# A minibinder's interface with a zebra mussel C1q protein

A methionine on one strand of the target, the C1q domain-containing protein from Dreissena polymorpha, meets an 86-residue minibinder in two ways: it pairs with the binder's backbone and lies against its aromatic side chains. All structures and binding outcomes here are computed, not measured.

Target: MFKTATCLLLLCLETSALSDGISPTMPELLTTINELKQRVSALEVKNSVGPIAFTAGLRNTLVHVGDHQHIVFDIVRTNIGGAYNPVDGHFIAPVRGAYVFFVMLTNFVDHAASVQLLRNGQFLGHVLADDTGNAFSTSTLAVTAQLEVGDHVWV

Starting binder: MLAFILAKKLDDGDEASASSFRDSDNIRLTIFTIKSGNNTYLFIFLFVRDDDGDIDVYSYELRIRFDDDGDVELLDADYQRYRRHR

Predicted starting complex, target first:
């Protein structure tokens, strides 16, 4: 069942990709999503997603990022459980358990960038976005880590 | 450089994955997926470079559920557009 929904959504996106340069499917996708959003907002009360989660990004593009640059994500979209602090860029685990961290970098022409994901200063993984041409690049990291209460995770 | 981070505490049996697609020189797509019980959470990031070389960022957060027949039900959707200069 999970794979079926993922396949359907990927097929919709791949249809747009296969039609790239020939079909205007991207405007249709955006229009459909906006219409569904309006209908859901009018009809349902939003329920909480889970006890502990956050998403954050950068307000401004960073220029001349060094190797293993510390990143403070200053645009917080969600912070359920209040575990992420945008002042120092640290996530602090409030409950023992397994956590997933997704980190995505997008780099523009003429710049390579790398960052590390750290737990209490211990290396968990890194992301390198290399750009060797006129195309911009994206790179992702997905890490599952067992955290104890009070563990700090940062980029 | 642009960067995004997402973290979530996993319950027993939850699964998480990430997928990236390159459509052309001007389009990049990344999807983060978390399966939790009957709910599937999709975090979709679409990057589009326009004719002026500016990069638009679109993000979609979808919550879906499969019914007993395996059909997809959209339970929640959120959409945000950002505009970036190169």
């Amino acid at each position: 069942m999970f794979k079926t929904a993922t396949c359907l959504l990927l097929l919709c996106l791949e249809t747009s990709a296969l039609s790239d340069g020939i079909s205007p499917t991207m405007p249709e996708l955006l229009t459909t999503i906006n219409e569904l959003k309006q209908r859901v907002s009018a009809l349902e009360v939003k329920n909480s997603v889970g006890p502990i989660a956050f998403t954050a990004g950068l307000r401004n593009t960073l220029v001349h990022v060094g190797d293993h640059q510390h990143i403070v994500f200053d645009i917080v979209r969600t912070n359920i459980g209040g575990a992420y602090n945008p002042v120092d860029g640290h996530f602090i685990a409030p409950v023992r358990g397994a956590y997933v961290f997704f980190v995505m970098l997008t780099n523009f022409v003429d710049h390579a960038a790398s960052v590390q994901l750290l737990r209490n200063g211990q290396f968990l993984g890194h992301v390198l976005a290399d750009d060797t041409g006129n195309a911009f690049s994206t790179s992702t990291l997905a890490v599952t880590a067992q955290l104890e209460v009070g563990d700090h995770v940062w980029v | 450089m642009l960067a995004f981070i997402l973290a979530k505490k996993l319950d027993d049996g939850d699964e998480a994955s990430a997928s990236s697609f390159r459509d052309s020189d001007n389009i990049r797509l990344t999807i983060f997926t978390i399966k939790s019980g009957n709910n599937t959470y999709l975090f979709i990031f679409l990057f589009v470079r326009d004719d002026d070389g500016d990069i638009d960022v679109y993000s979609y957060e979808l919550r879906i559920r499969f019914d007993d027949d395996g059909d997809v039900e959209l339970l929640d959707a959120d959409y945000q557009r950002y505009r970036r200069h190169r």

Mutations are always in the binder. Each mutant is built on the current lead and compared with it, and its mutations carry forward only if it takes the lead.

## Strand 1 and the adjoining loop

What do L2I, F4W and E61M do to binding? In strand 1, L2 pairs with the backbone of target T106 and F4 touches target G57 and M104, while E61 in strand 5 forms a salt bridge with target R77. They enhance predicted binding, and this mutant becomes the current lead. I2 rests against target T106 and F108, W4 adds target T55 and A56, and M61 meets target T55, R77 and T78. Broader packing probably helps, though no mutation earns sole credit.

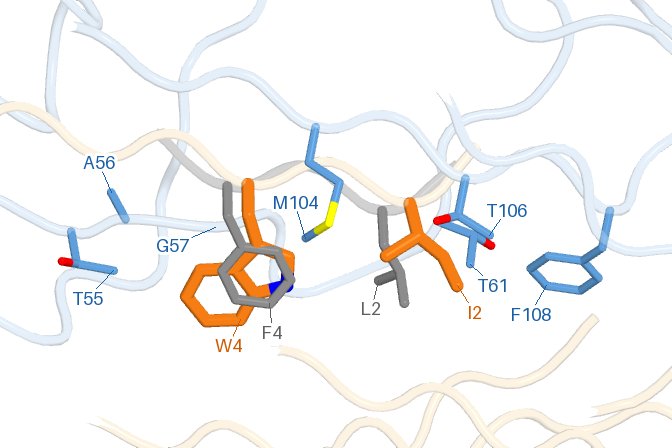
F4W and L2I, old side chains gray and new ones orange, with target T55, A56, M104, T106 and F108 in blue. The close-ups each come from a single predicted structure, whose polar contacts are dashed; a bond that most other predictions lack is treated as absent in the text.

Does the L10I, A77F, H85R mutant lose affinity? Loop residue L10 touches target A98, Y99 and V100; in strand 6, A77 has no stable partner and H85 hydrogen-bonds to target T61. Yes, predicted affinity is lost. I10 gives up target Y99, and neither F77 nor R85 holds a contact, so the missing interactions may be responsible.

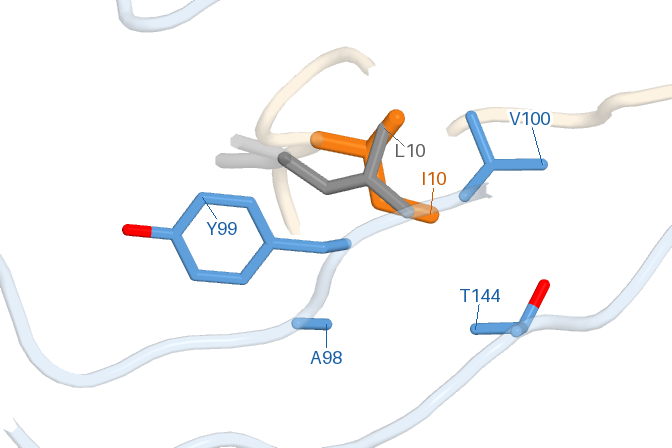
L10I with target A98, Y99 and V100.

## Around target T106 and F136

How is binding affected by R28Y and D78W? R28 in strand 3 hydrogen-bonds to the backbone of target F136, and D78 in strand 6 forms a salt bridge with target R77. Very negatively, in the prediction. The binder shifts, with Y28 against target F136 and T138 and W78 against target R77 and T78. The rings seem poor substitutes for the lost polar bonds.

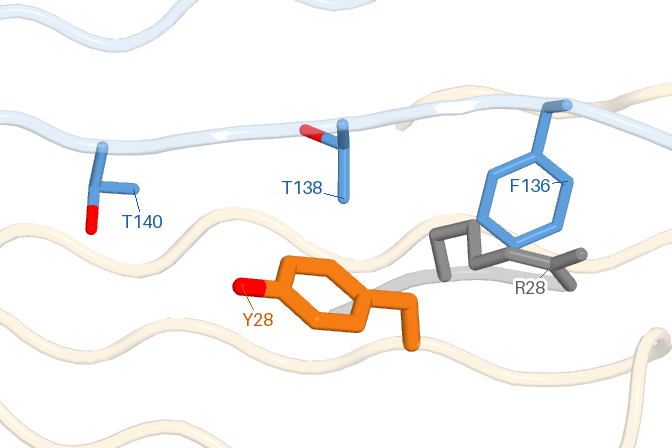
R28Y with target F136, T138 and T140.

How would I2L and W4F change the interaction? I2 touches target T106 and F108, and W4 spans target T55 to G57 and M104. They would be expected to weaken it. L2 packs against target T61 instead, and F4 loses target T55 and A56. Since binder M61 stays, this reversal suggests that I2, W4 or both contribute in their own right.

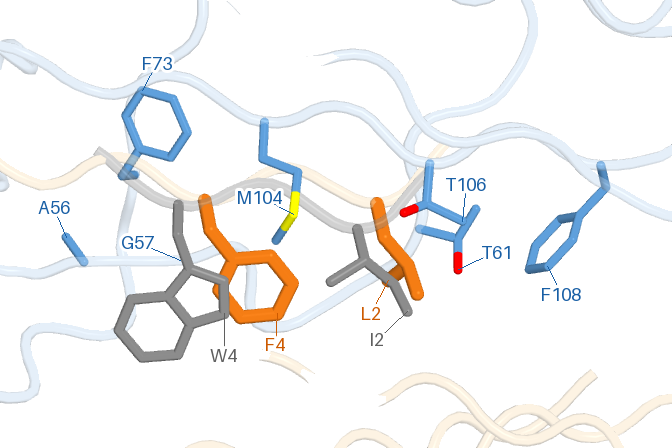
W4F and I2L with target A56, G57, T61, M104, T106 and F108.

Do T30I, R49F and L62W improve affinity? T30 in strand 3 touches target M104, R49 in strand 4 touches target F136 and bonds to the target N134 backbone, and L62 in strand 5 lacks a partner. No, predicted affinity drops. In a shifted pose, I30 adds target T140, F49 target T106 and W62 target L13. These gains may not repay the loss of the N134 bond and of contacts elsewhere.

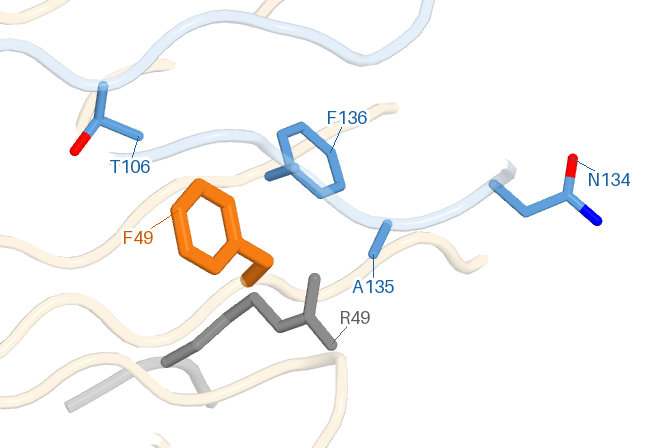
R49F with target T106, N134 and F136.

What is the expected outcome of I2R, L6K and S24P? In strand 1, I2 touches target T106 and F108 and L6 touches target F102, while S24 in strand 2 has no partner. Predicted binding is greatly impaired relative to the current lead. The pose moves, R2 hydrogen-bonds to target L58, R59 and T61, K6 lies against target T55 and F102, and P24 remains unengaged. Charges probably suit these nonpolar sites badly, and proline may disturb its strand.

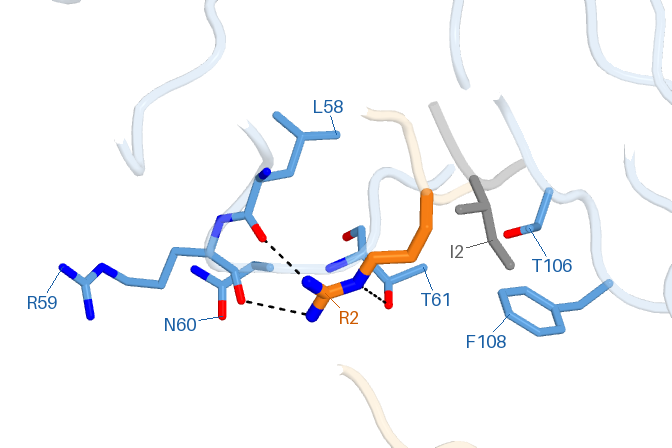
I2R with target L58, R59, T61, T106 and F108.

## Strands 3 to 5

What do I27F, S59E and R86F do to binding? I27 in strand 3 grazes target F136, S59 in strand 5 hydrogen-bonds to target R77, and terminal R86 touches target F108. They impair predicted binding. F27 still only grazes, E59 forms a salt bridge with target R77, and F86 adds target T61. The binder shifts, so the new charge pair may come at the expense of overall fit.

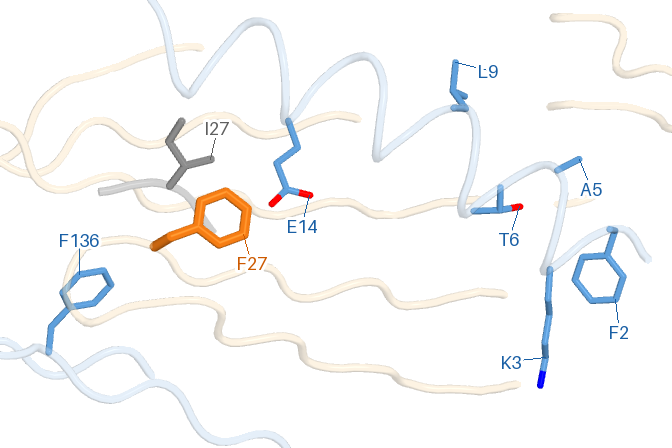
I27F with target F2, A5, L9 and F136.

Does the Y58I mutant lose affinity? In the current lead, Y58 in strand 5 has no lasting target contact. Yes, computed affinity is lost. I58 has none either, and although binder R84 loses target R59, the local contacts do not explain the result.

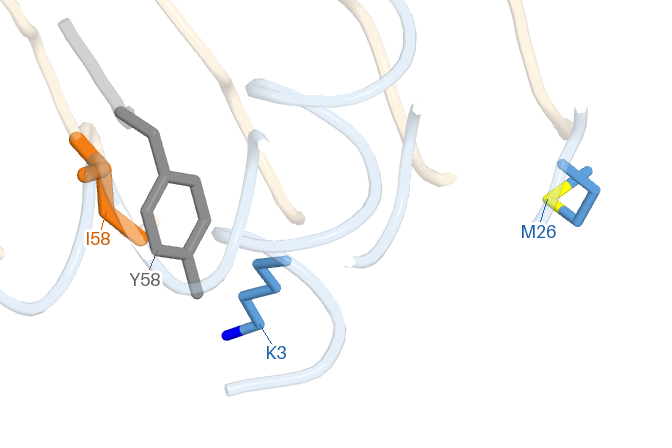
Y58I with target K3 and M26.

How is binding affected by R49F and A77L? R49 engages target N134 and F136, while A77 has no partner. Very negatively, as modelled. F49 touches target T106 and F136, and L77 finds nothing. Both mutants carrying R49F lose the N134 hydrogen bond and fall behind, which casts suspicion on that mutation without isolating it.

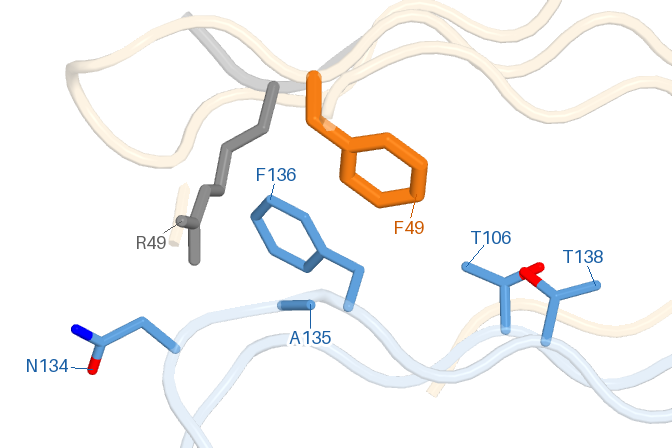
R49F with target T106, N134, F136 and T138.

How would F32A, V48L and S59N change the interaction? F32 in strand 3 covers target F102, M104 and T140, V48 in strand 4 has no partner, and S59 bonds to target R77. They would be expected to weaken it greatly. The pose changes, A32 keeps only target F102, and neither L48 nor N59 holds a contact. A hydrophobic gap and the lost hydrogen bonding could both contribute.

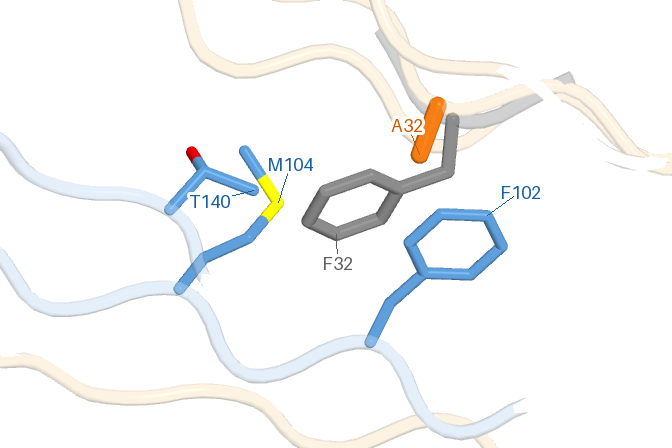
F32A with target F102, M104 and T140.

Does I44F improve affinity? I44 in strand 4 just brushes target L10. No, predicted affinity drops sharply. F44 makes no stable target contact, and binder M1, A3 and M61 lose contacts. The larger ring might disturb the binder's own packing, but the contacts leave the cause unclear.

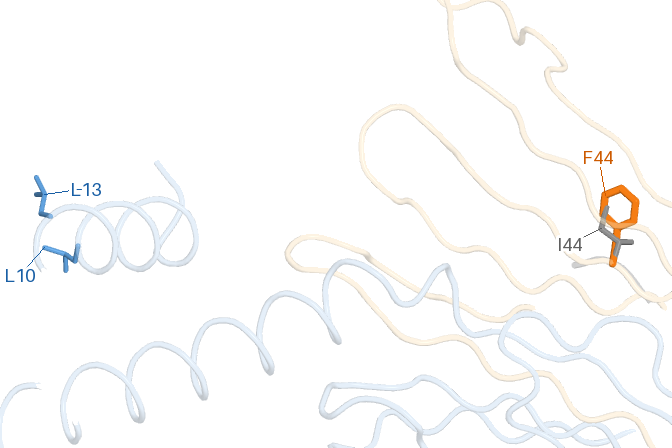
I44F with target L10 and L13.

What is the expected outcome of F47E? F47 in strand 4 lies against target M104, T106 and F136. Binding is predicted to be impaired. In a shifted pose, E47 keeps target F136 and hydrogen-bonds to target S137 and T138, but leaves the other partners. These bonds apparently cannot replace an aromatic ring on a largely nonpolar patch.

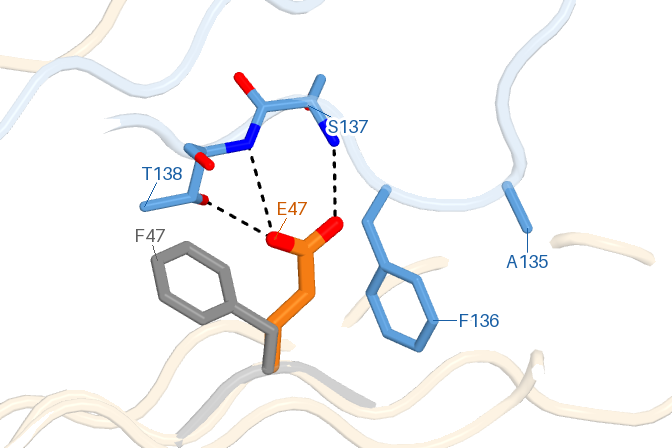
F47E, with the old binder laid onto the new pose, beside target F136, S137 and T138.

## Strand 2 and the chain ends

What does S19E do to binding? S19 in strand 2 has no consistent target partner. The mutation enhances predicted binding and joins the current lead. E19 has no partner either, while binder D25 gains target A135. Any benefit is probably indirect.

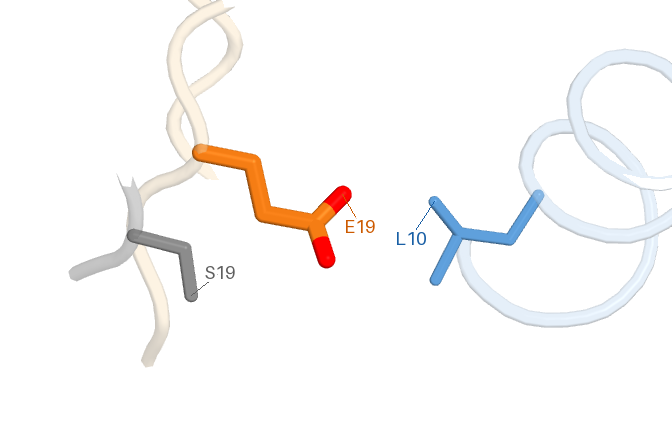
S19E with target L10.

Does the D23L, R84Y mutant lose affinity? D23 in strand 2 touches target M26, and R84 in strand 6 bonds to the target L58 backbone. No, it gains predicted affinity and becomes the current lead. L23 only skims target S23, whereas Y84 keeps the hydrogen bond and lies along target L58 to T61. Tyrosine's pairing of ring and hydroxyl plausibly helps, although D23L may share the credit.

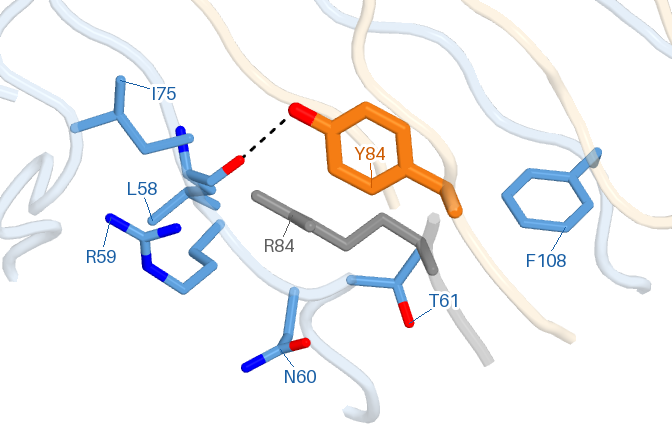
R84Y with target L58, R59, N60 and T61.

How is binding affected by K9A, F21L and Y84F? K9 in strand 1 touches target I52, V95 and Y99, F21 in strand 2 grazes target S16, and Y84 lines target L58 to T61. Negatively, in the prediction. A9 keeps its backbone pairing but packs only against target Y99, L21 has no partner, and F84 retains just target N60 and T61. Losing lysine's long chain or tyrosine's hydroxyl could explain this.

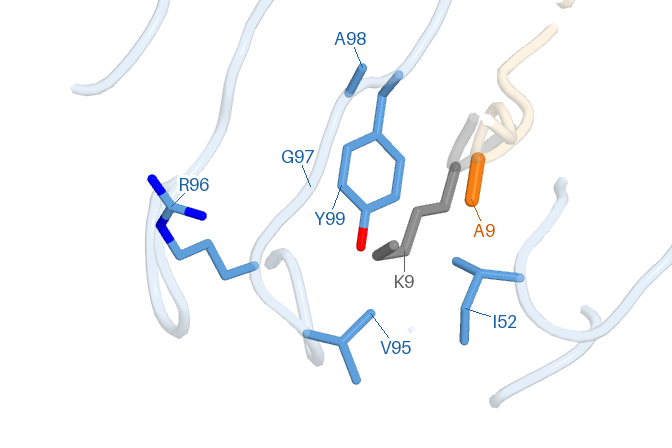
K9A with target I52, V95 and Y99.

## The whole interface

The best design carries L2I, F4W, S19E, D23L, E61M and R84Y. It is predicted to bind far better than the start, with a confidently modelled interface.

Final binder: MIAWILAKKLDDGDEASAESFRLSDNIRLTIFTIKSGNNTYLFIFLFVRDDDGDIDVYSYMLRIRFDDDGDVELLDADYQRYRYHR

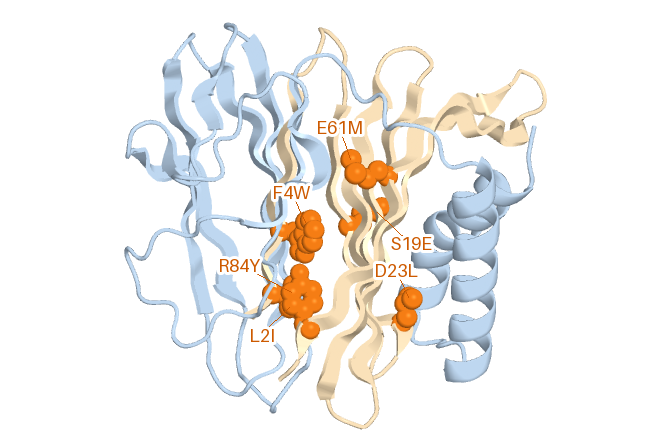
The final complex, target pale blue and binder pale orange, with side chains that differ from the start as orange spheres.

The predictions favor a binder whose first strand pairs with target backbone on both sides, carrying isoleucine at 2, tryptophan at 4, leucine at 6 and a long side chain at 9, followed by leucine at 10. They favor aromatic rings at binder 32 and 47 over the surface around target M104, and tyrosine at 84 along target L58 to T61.

Elsewhere they favor polar partners: binder R28 and R49 by the target N134 to F136 loop, and binder S59 and D78 at target R77, with binder M61 alongside. They disfavor charges at binder 2, 6 or 47, a small residue at 32, and rings replacing those polar partners. Much of this rests on combined mutations; the cleanest evidence supports E19 and argues against I44F, F47E and Y58I, so even positions with little target contact deserve care.